The starting design is a nanobody modelled against ferrous iron transport protein A from an unclassified member of the Cyanobacteriota. All effects on binding described here are estimated from computed structures, and none has been tested experimentally.

Target sequence, possibly one domain of the protein: MVSVALPPEQQDIDRPLSHCKPGDRVTITRLSSPYVASMATRLGLVEGCTVTCQAVVPSGPVVVRRGGMELAIGRAYAAEIMVKKTHSAMEALV

Starting nanobody: QVQLQESGGGLVQAGGSLRLSCAASGSTSGIDSMGWYRQAPGKEREFVATISRDGTTVYADSVKGRFTISRDNAKNTVYLQMNSLKPEDTAVYYCAVIKRLRGFPNFGRYYWGQGTQVTVSS

Structure prediction before any mutation:
């Protein structure tokens, strides 16, 4: 990348799941509200969990894959699930 | 569970039209939204259009005015009318549905079909 706009610190900074793009592999770092945390935890979406963003509906749900299951998460709720991309640390260790 | 079968793909010249159909079968109660995605070679799967249970539609900017999504709730079938096709529309088109999860408002199970090829020649 030529531009200064994609700094490594952006890969280290939490961002809402609702901002992920198809193909992104992300790790959940924080569940912002008790309600979303309760629901997400019962579906196996906990801090430290890795998911792949499969699809994003404009102004609509975010679809993630975890294991063999694909879950659609309403955008407001996806905005309360904080994530970071997972590949940077593994690539640095290689 | 939910099985999806797409049909209606094929080869068409630029400017032409195709109509895709997708029938959902199996455990179809609770299907909330139905839609279409597409994946061109070497690209990630991208959103095309969705239609909610109440008939509300959303389209990708690249297809607005050319594509029309509709559904027949009695048949659990979604349709995509594709007009004014361009070579850039060449892709495998996937039907997708979101089925509500009982007890989990605003969460759903996402299902998609095997895809149907659409090829638009210049």
């Amino acid at each position: 990348m030529v531009s200064v706009a994609l700094p490594p610190e952006q890969q280290d900074i939490d961002r809402p799941l609702s901002h992920c793009k198809p193909g992104d592999r992300v790790t959940i770092t924080r569940l912002s509200s008790p309600y979303v945390a309760s629901m997400a935890t019962r579906l196996g979406l906990v801090e430290g969990c890795t998911v792949t963003c499969q699809a994003v509906v404009p102004s609509g749900p975010v679809v993630v894959r975890r294991g063999g299951m694909e879950l659609a998460i309403g955008r407001a709720y996806a905005a309360e699930i904080m994530v970071k991309k997972t590949h940077s640390a593994m690539e640095a260790l290689v | 569970q939910v099985q999806l079968q797409e049909s209606g793909g094929g080869l068409v010249q630029a400017g032409g039209s195709l109509r895709l159909s997708c029938a959902a079968s199996g455990s179809t109660s609770g299907i909330d939204s139905m839609g279409w995605y597409r994946q061109a070679p070497g690209k990630e799967r991208e959103f095309v259009a969705t239609i909610s249970r109440d008939g509300t539609t959303v389209y990708a900017d690249s297809v607005k005015g050319r594509f029309t999504i509709s559904r027949d709730n009695a048949k659990n079938t979604v349709y995509l009318q594709m007009n004014s096709l361009k070579p850039e529309d060449t892709a495998v088109y996937y039907c997708a549905v979101i089925k509500r999860l009982r007890g989990f408002p605003n969460f759903g199970r996402y299902y998609w079909g095997q895809g149907t090829q659409v090829t638009v020649s210049s």

Residues are numbered sequentially along each chain, without an antibody numbering scheme. The nanobody's CDR3 lays Phe104 and Phe107 against a helical patch of the target, while the backbones of Asn106, Gly108 and Tyr110 form hydrogen bonds with the backbones of target Gly74, Ala72 and Glu70. Framework residues Tyr37, Phe47 and Trp112 cover the neighbouring target stretch from Ala55 to Pro58. Each step modifies the best design so far, called the parent.

With aspartate in place of Phe104 and lysine in place of Asn106, computed binding goes down sharply. In the parent, Phe104 rests on target Met39, Arg42 and Leu43, and Asn106 lies against target Tyr77. The variant has no reliable pose, perhaps because a short, charged aspartate cannot cover that largely nonpolar surface.

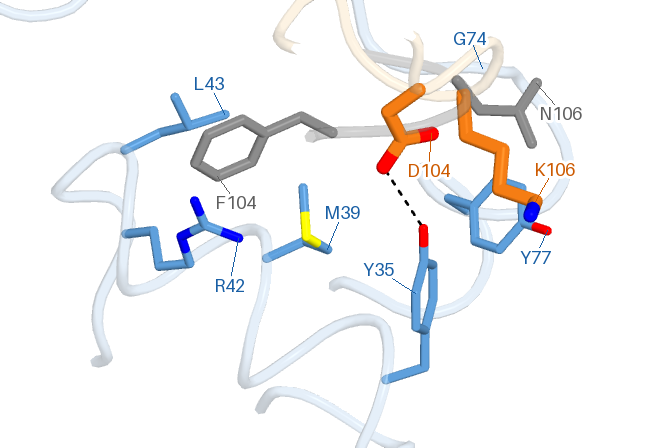
Aspartate 104 and lysine 106 near target Met39, Arg42, Leu43 and Tyr77, with old side chains gray, new ones orange and target residues blue. These views use one predicted model apiece and draw its polar contacts as dashes; the discussion ignores those that don't recur across predictions.

Tyrosine in place of Pro105, together with arginine in place of Phe107, scores far below the parent. Pro105 only grazes the target, but Phe107 sits among target Met39, Leu43, Ile73 and Tyr77. Burying a charge there is probably costly, and losing proline may loosen the loop; the model finds no dependable placement.

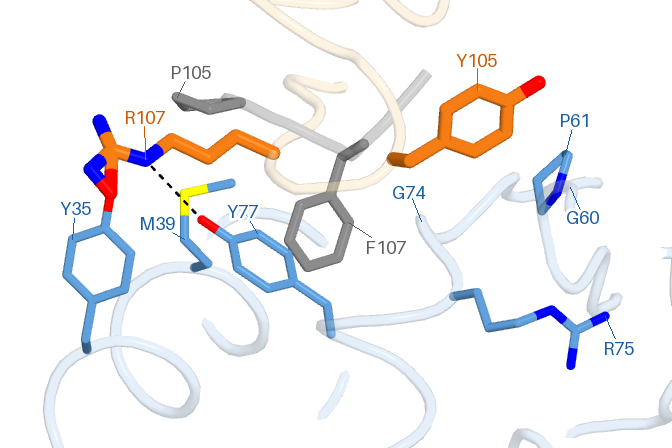
Tyrosine 105 and arginine 107 with target Tyr35, Met39 and Tyr77.

The next step puts tryptophan in place of both Phe104 and Phe107, and computed binding goes down steeply. The parent's rings share target Met39 and Leu43, so larger rings may crowd each other despite remaining aromatic. The complex is too uncertain to show this directly.

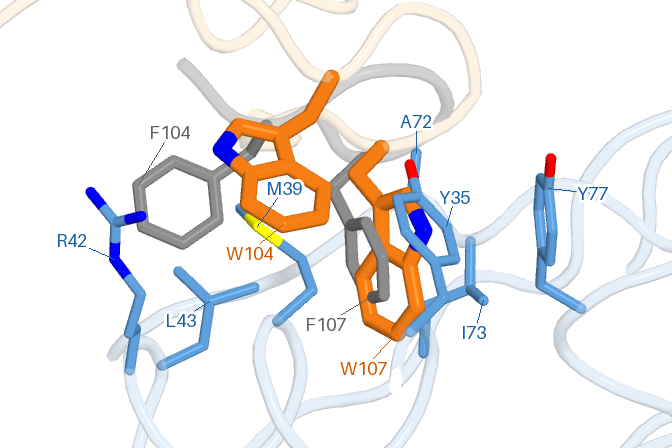
Tryptophans 104 and 107 beside target Met39, Leu43 and Ile73.

A variant with serine in place of Phe104 and isoleucine in place of Pro105 scores far below the parent. No convincing pose emerges. Serine offers little surface to target Met39 and Leu43, and isoleucine lacks proline's hold on the backbone, so either could be responsible.

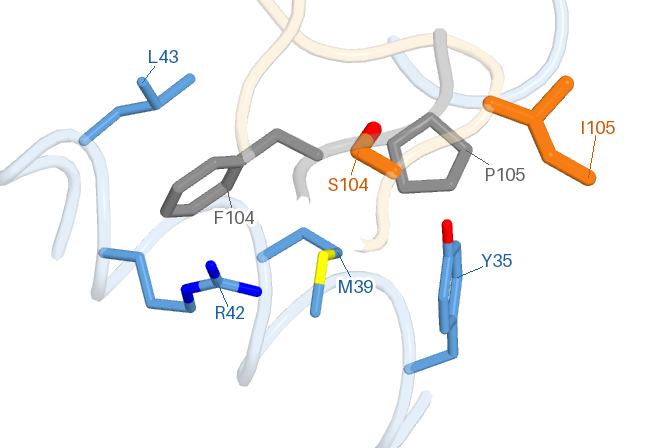
Serine 104 and isoleucine 105 near target Tyr35, Met39, Arg42 and Leu43.

Glycine in place of Asn106 and proline in place of Gly108 make computed binding go down by a wide margin. Both original residues bond to the target through their backbones. Proline has no amide hydrogen and restricts the chain's shape, which could disrupt pairing with target Ala72, although the new pose is unresolved.

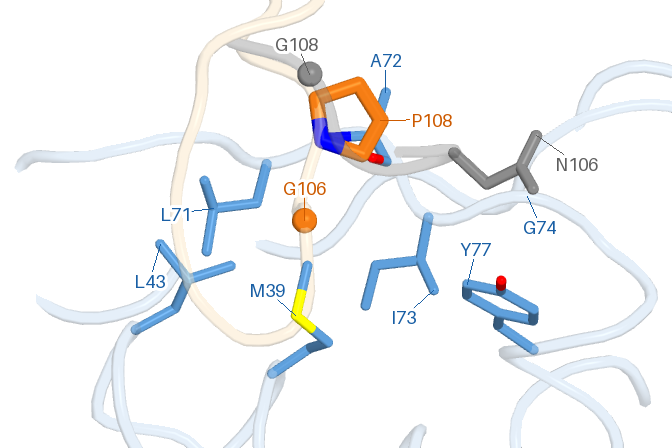
Glycine 106 and proline 108, laid onto the parent's pose, near target Ala72, Gly74 and Tyr77.

With valine in place of Phe104 and isoleucine in place of Gly108, the design scores far below the parent. Its placement is uncertain. Valine may be too short to span the helical patch, while isoleucine adds branched bulk where the backbone approaches target Ala72.

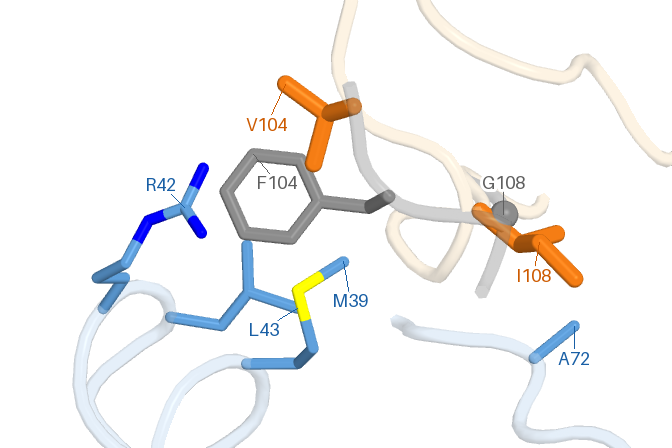
Valine 104 and isoleucine 108, laid onto the parent's pose, with target Met39, Leu43 and Ala72.

Threonine in place of Asn106 is next paired with aspartate in place of Gly108, and computed binding goes down heavily. The bonds to target Gly74 and Ala72 cannot be followed in the ill-defined complex. Three chemically different replacements of Gly108 have now accompanied large losses, suggesting little room for a side chain, though none is tested alone.

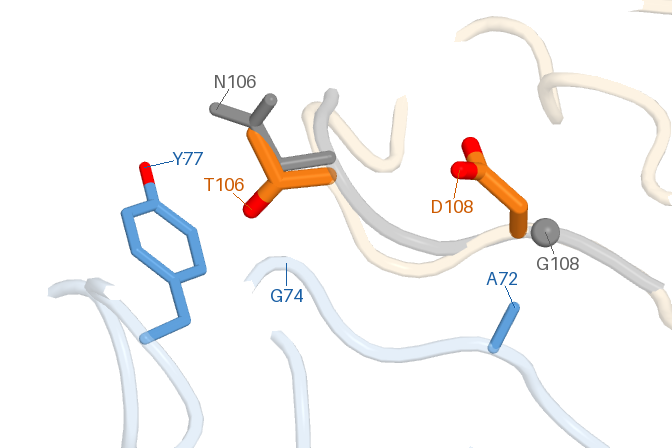
Threonine 106 and aspartate 108 beside target Ala72, Gly74 and Tyr77.

Glycine in place of both Asp54, in CDR2, and Asn106 scores above the parent. Position 54 has no steady target contact before or after. Gly106 keeps the backbone bond to target Gly74 but gives up the contact with Tyr77, and the backbone of binder Pro105 gains a hydrogen bond to target Tyr35. Glycine's flexibility may let the loop settle differently, although the two replacements cannot be credited separately. The result also points to Pro108 as the likelier problem in the earlier pairing with Gly106. Both glycines are carried into the new parent.

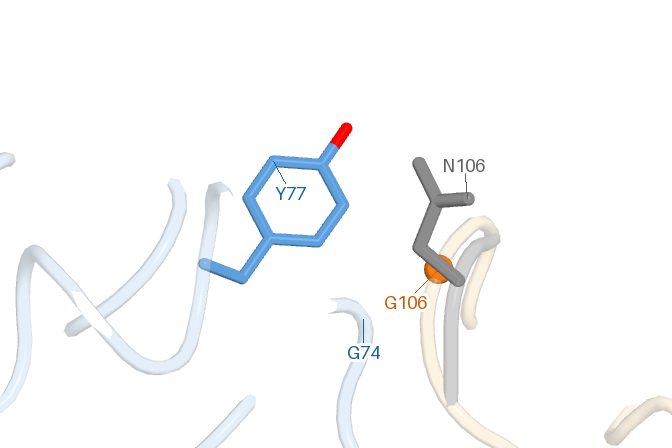
Glycine in place of Asn106, beside target Gly74 and Tyr77.

When glutamine stands in place of Phe104 and valine in place of Phe107, computed binding goes down greatly. No trustworthy pose remains. With one ring exchanged for a polar chain and the other for a short one, target Met39 and Leu43 presumably lose much of their cover.

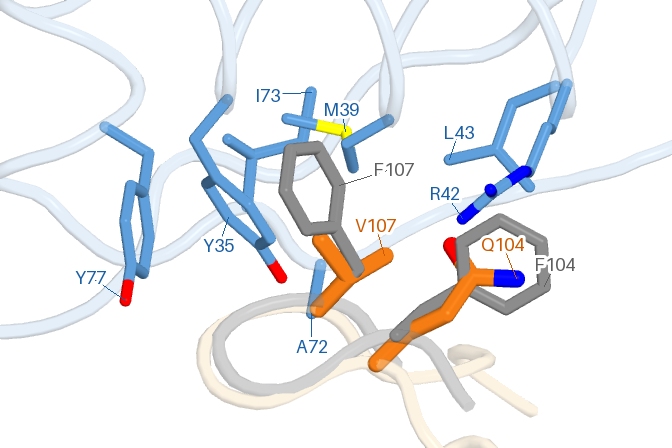
Glutamine 104 and valine 107 near target Met39, Leu43 and Ile73.

Threonine in place of Val58, in CDR2, with methionine in place of Phe107 scores below the parent. Thr58 only brushes target Pro58, against which valine packs. Met107 retains target Ile73 but loses Met39, Leu43 and Tyr77, suggesting that a flexible chain fills this hollow less well than a ring. Binder Gly103 gains a backbone hydrogen bond to target Arg42, while the bond from Pro105 to Tyr35 disappears.

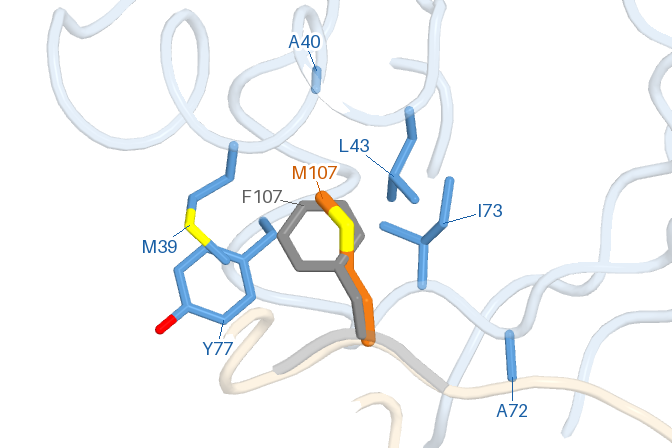
Methionine 107 among target Met39, Leu43, Ile73 and Tyr77.

Computed binding goes down with leucine in place of Phe104 and glutamate in place of Arg109. Leucine reaches the same target residues as phenylalanine. Glu109 gives up arginine's contact with target Met69 and lies just within reach of target Glu70, where like charges may repel. Binder Val58 also loses its packing on target Pro58, and Pro105 its bond to Tyr35.

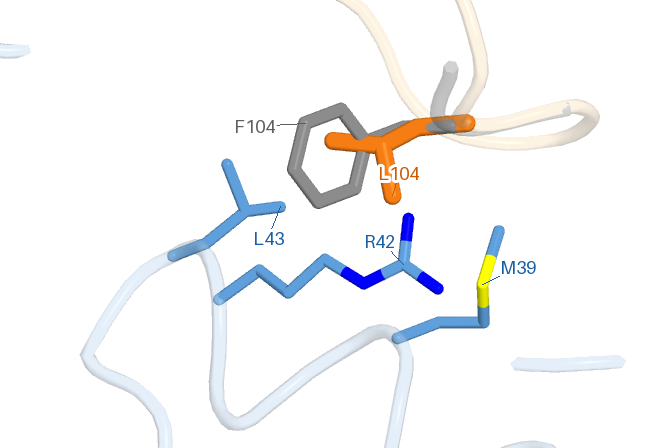
Leucine 104 against target Met39, Arg42 and Leu43.

Leucine in place of Pro105, with asparagine restored in place of Gly106, scores far below the parent. The backbone bonds to target Tyr35 and Gly74 persist, and Asn106 again meets Tyr77. These contacts do not explain the loss; proline may help by holding the loop in shape.

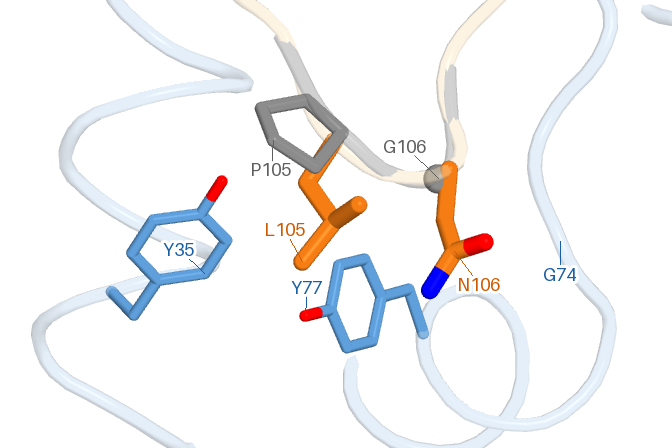
Leucine 105 and asparagine 106 with target Tyr35, Gly74 and Tyr77.

Tryptophan in place of Thr50, in CDR2, and glutamate in place of Phe107 make computed binding go down drastically. The model cannot place this variant with confidence. Thr50 only skims target Val57, and tryptophan may not fit there, while glutamate would bring a charge into the hydrophobic site of Phe107.

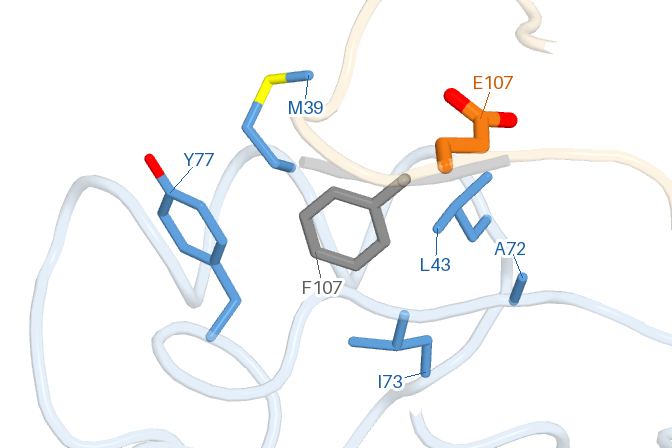
Glutamate 107 near target Met39, Leu43, Ile73 and Tyr77.

Alanine in place of Arg109, combined with phenylalanine in place of Tyr110, scores far above the parent. Ala109 leaves target Met69 and only lightly touches Glu70. Phe110 preserves tyrosine's packing on target Val63 and Glu70, along with the backbone bond to Glu70. The contacts alone do not account for the gain, but shedding a long charged chain and a hydroxyl may reduce the cost of excluding water. Both replacements pass to the new parent, their separate contributions unknown.

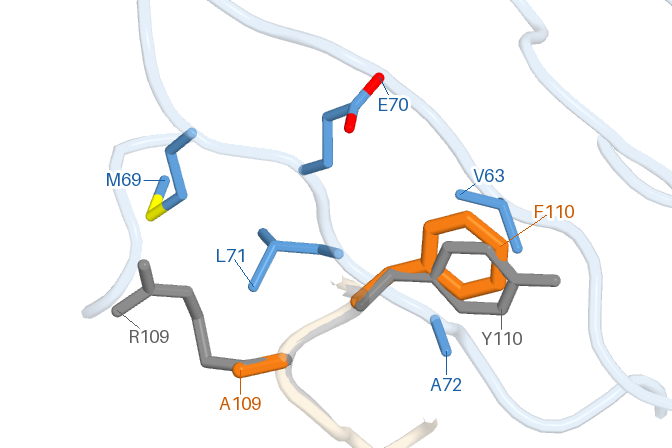
Alanine 109 and phenylalanine 110 beside target Val63, Met69 and Glu70.

With methionine in place of Ile98 and histidine in place of Ala109, computed binding goes down. Met98 lies on target Ala72 as isoleucine does, and His109 recovers the contact with target Met69. Reaching Met69 thus does not guarantee a benefit, and the contacts leave the decline unexplained.

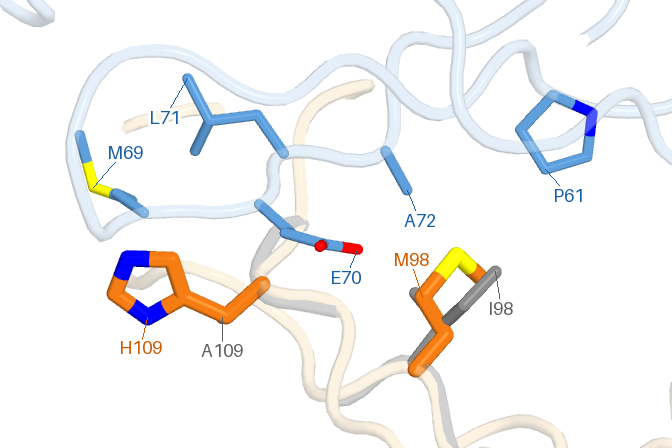
Methionine 98 and histidine 109 near target Met69, Glu70 and Ala72.

Arginine in place of Phe104 and leucine in place of Phe110 yield a variant that scores far below the parent. Both keep their target partners, and the backbone bond to Glu70 survives. The difference may lie in chemistry: Arg104 brings positive charge beside target Arg42, and Leu110 offers Val63 less surface than a ring.

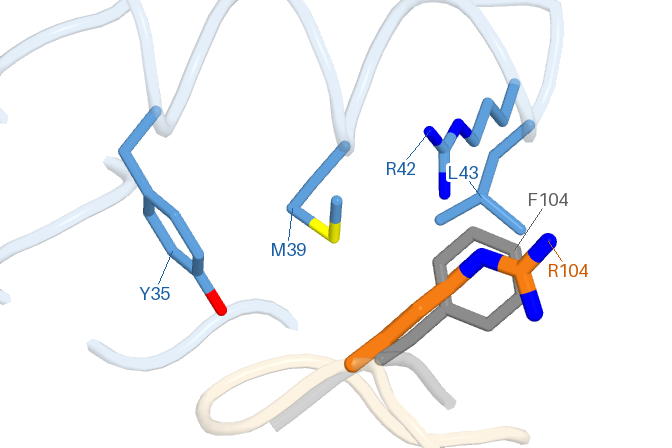
Arginine 104 with target Met39, Arg42 and Leu43.

The best design overall carries Gly54, Gly106, Ala109 and Phe110. It scores far above the starting nanobody, and its predicted interface is confident.

Final sequence: QVQLQESGGGLVQAGGSLRLSCAASGSTSGIDSMGWYRQAPGKEREFVATISRGGTTVYADSVKGRFTISRDNAKNTVYLQMNSLKPEDTAVYYCAVIKRLRGFPGFGAFYWGQGTQVTVSS

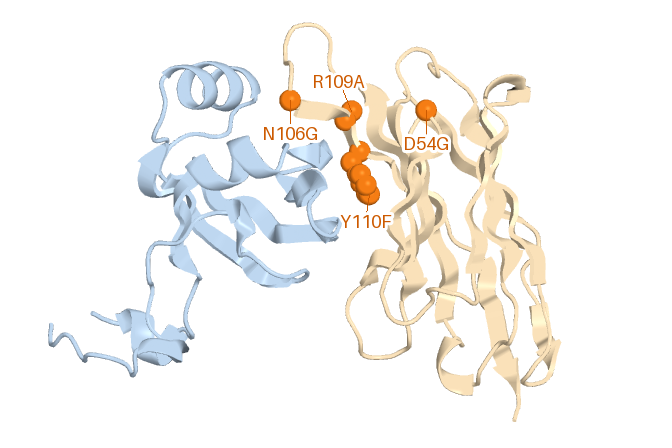
The final complex, with the target pale blue, the binder pale orange and side chains that differ from the start as orange spheres.

The predictions favor a binder that covers the target's Met39 and Leu43 patch with phenylalanines at 104 and 107 and pairs its backbone with target Gly74, Ala72 and Glu70. That arrangement appears best served by proline at 105, glycines at 106 and 108, a small neutral residue at 109 and a nonpolar ring at 110. Binder Tyr37, Phe47 and Trp112, never varied here, supply the adjoining aromatic surface, and Ile98 rests on target Ala72. With the caution that every replacement is tested in a pair, the models argue against charged, smaller or bulkier residues at 104 and 107, giving up Pro105, and adding a side chain at 108.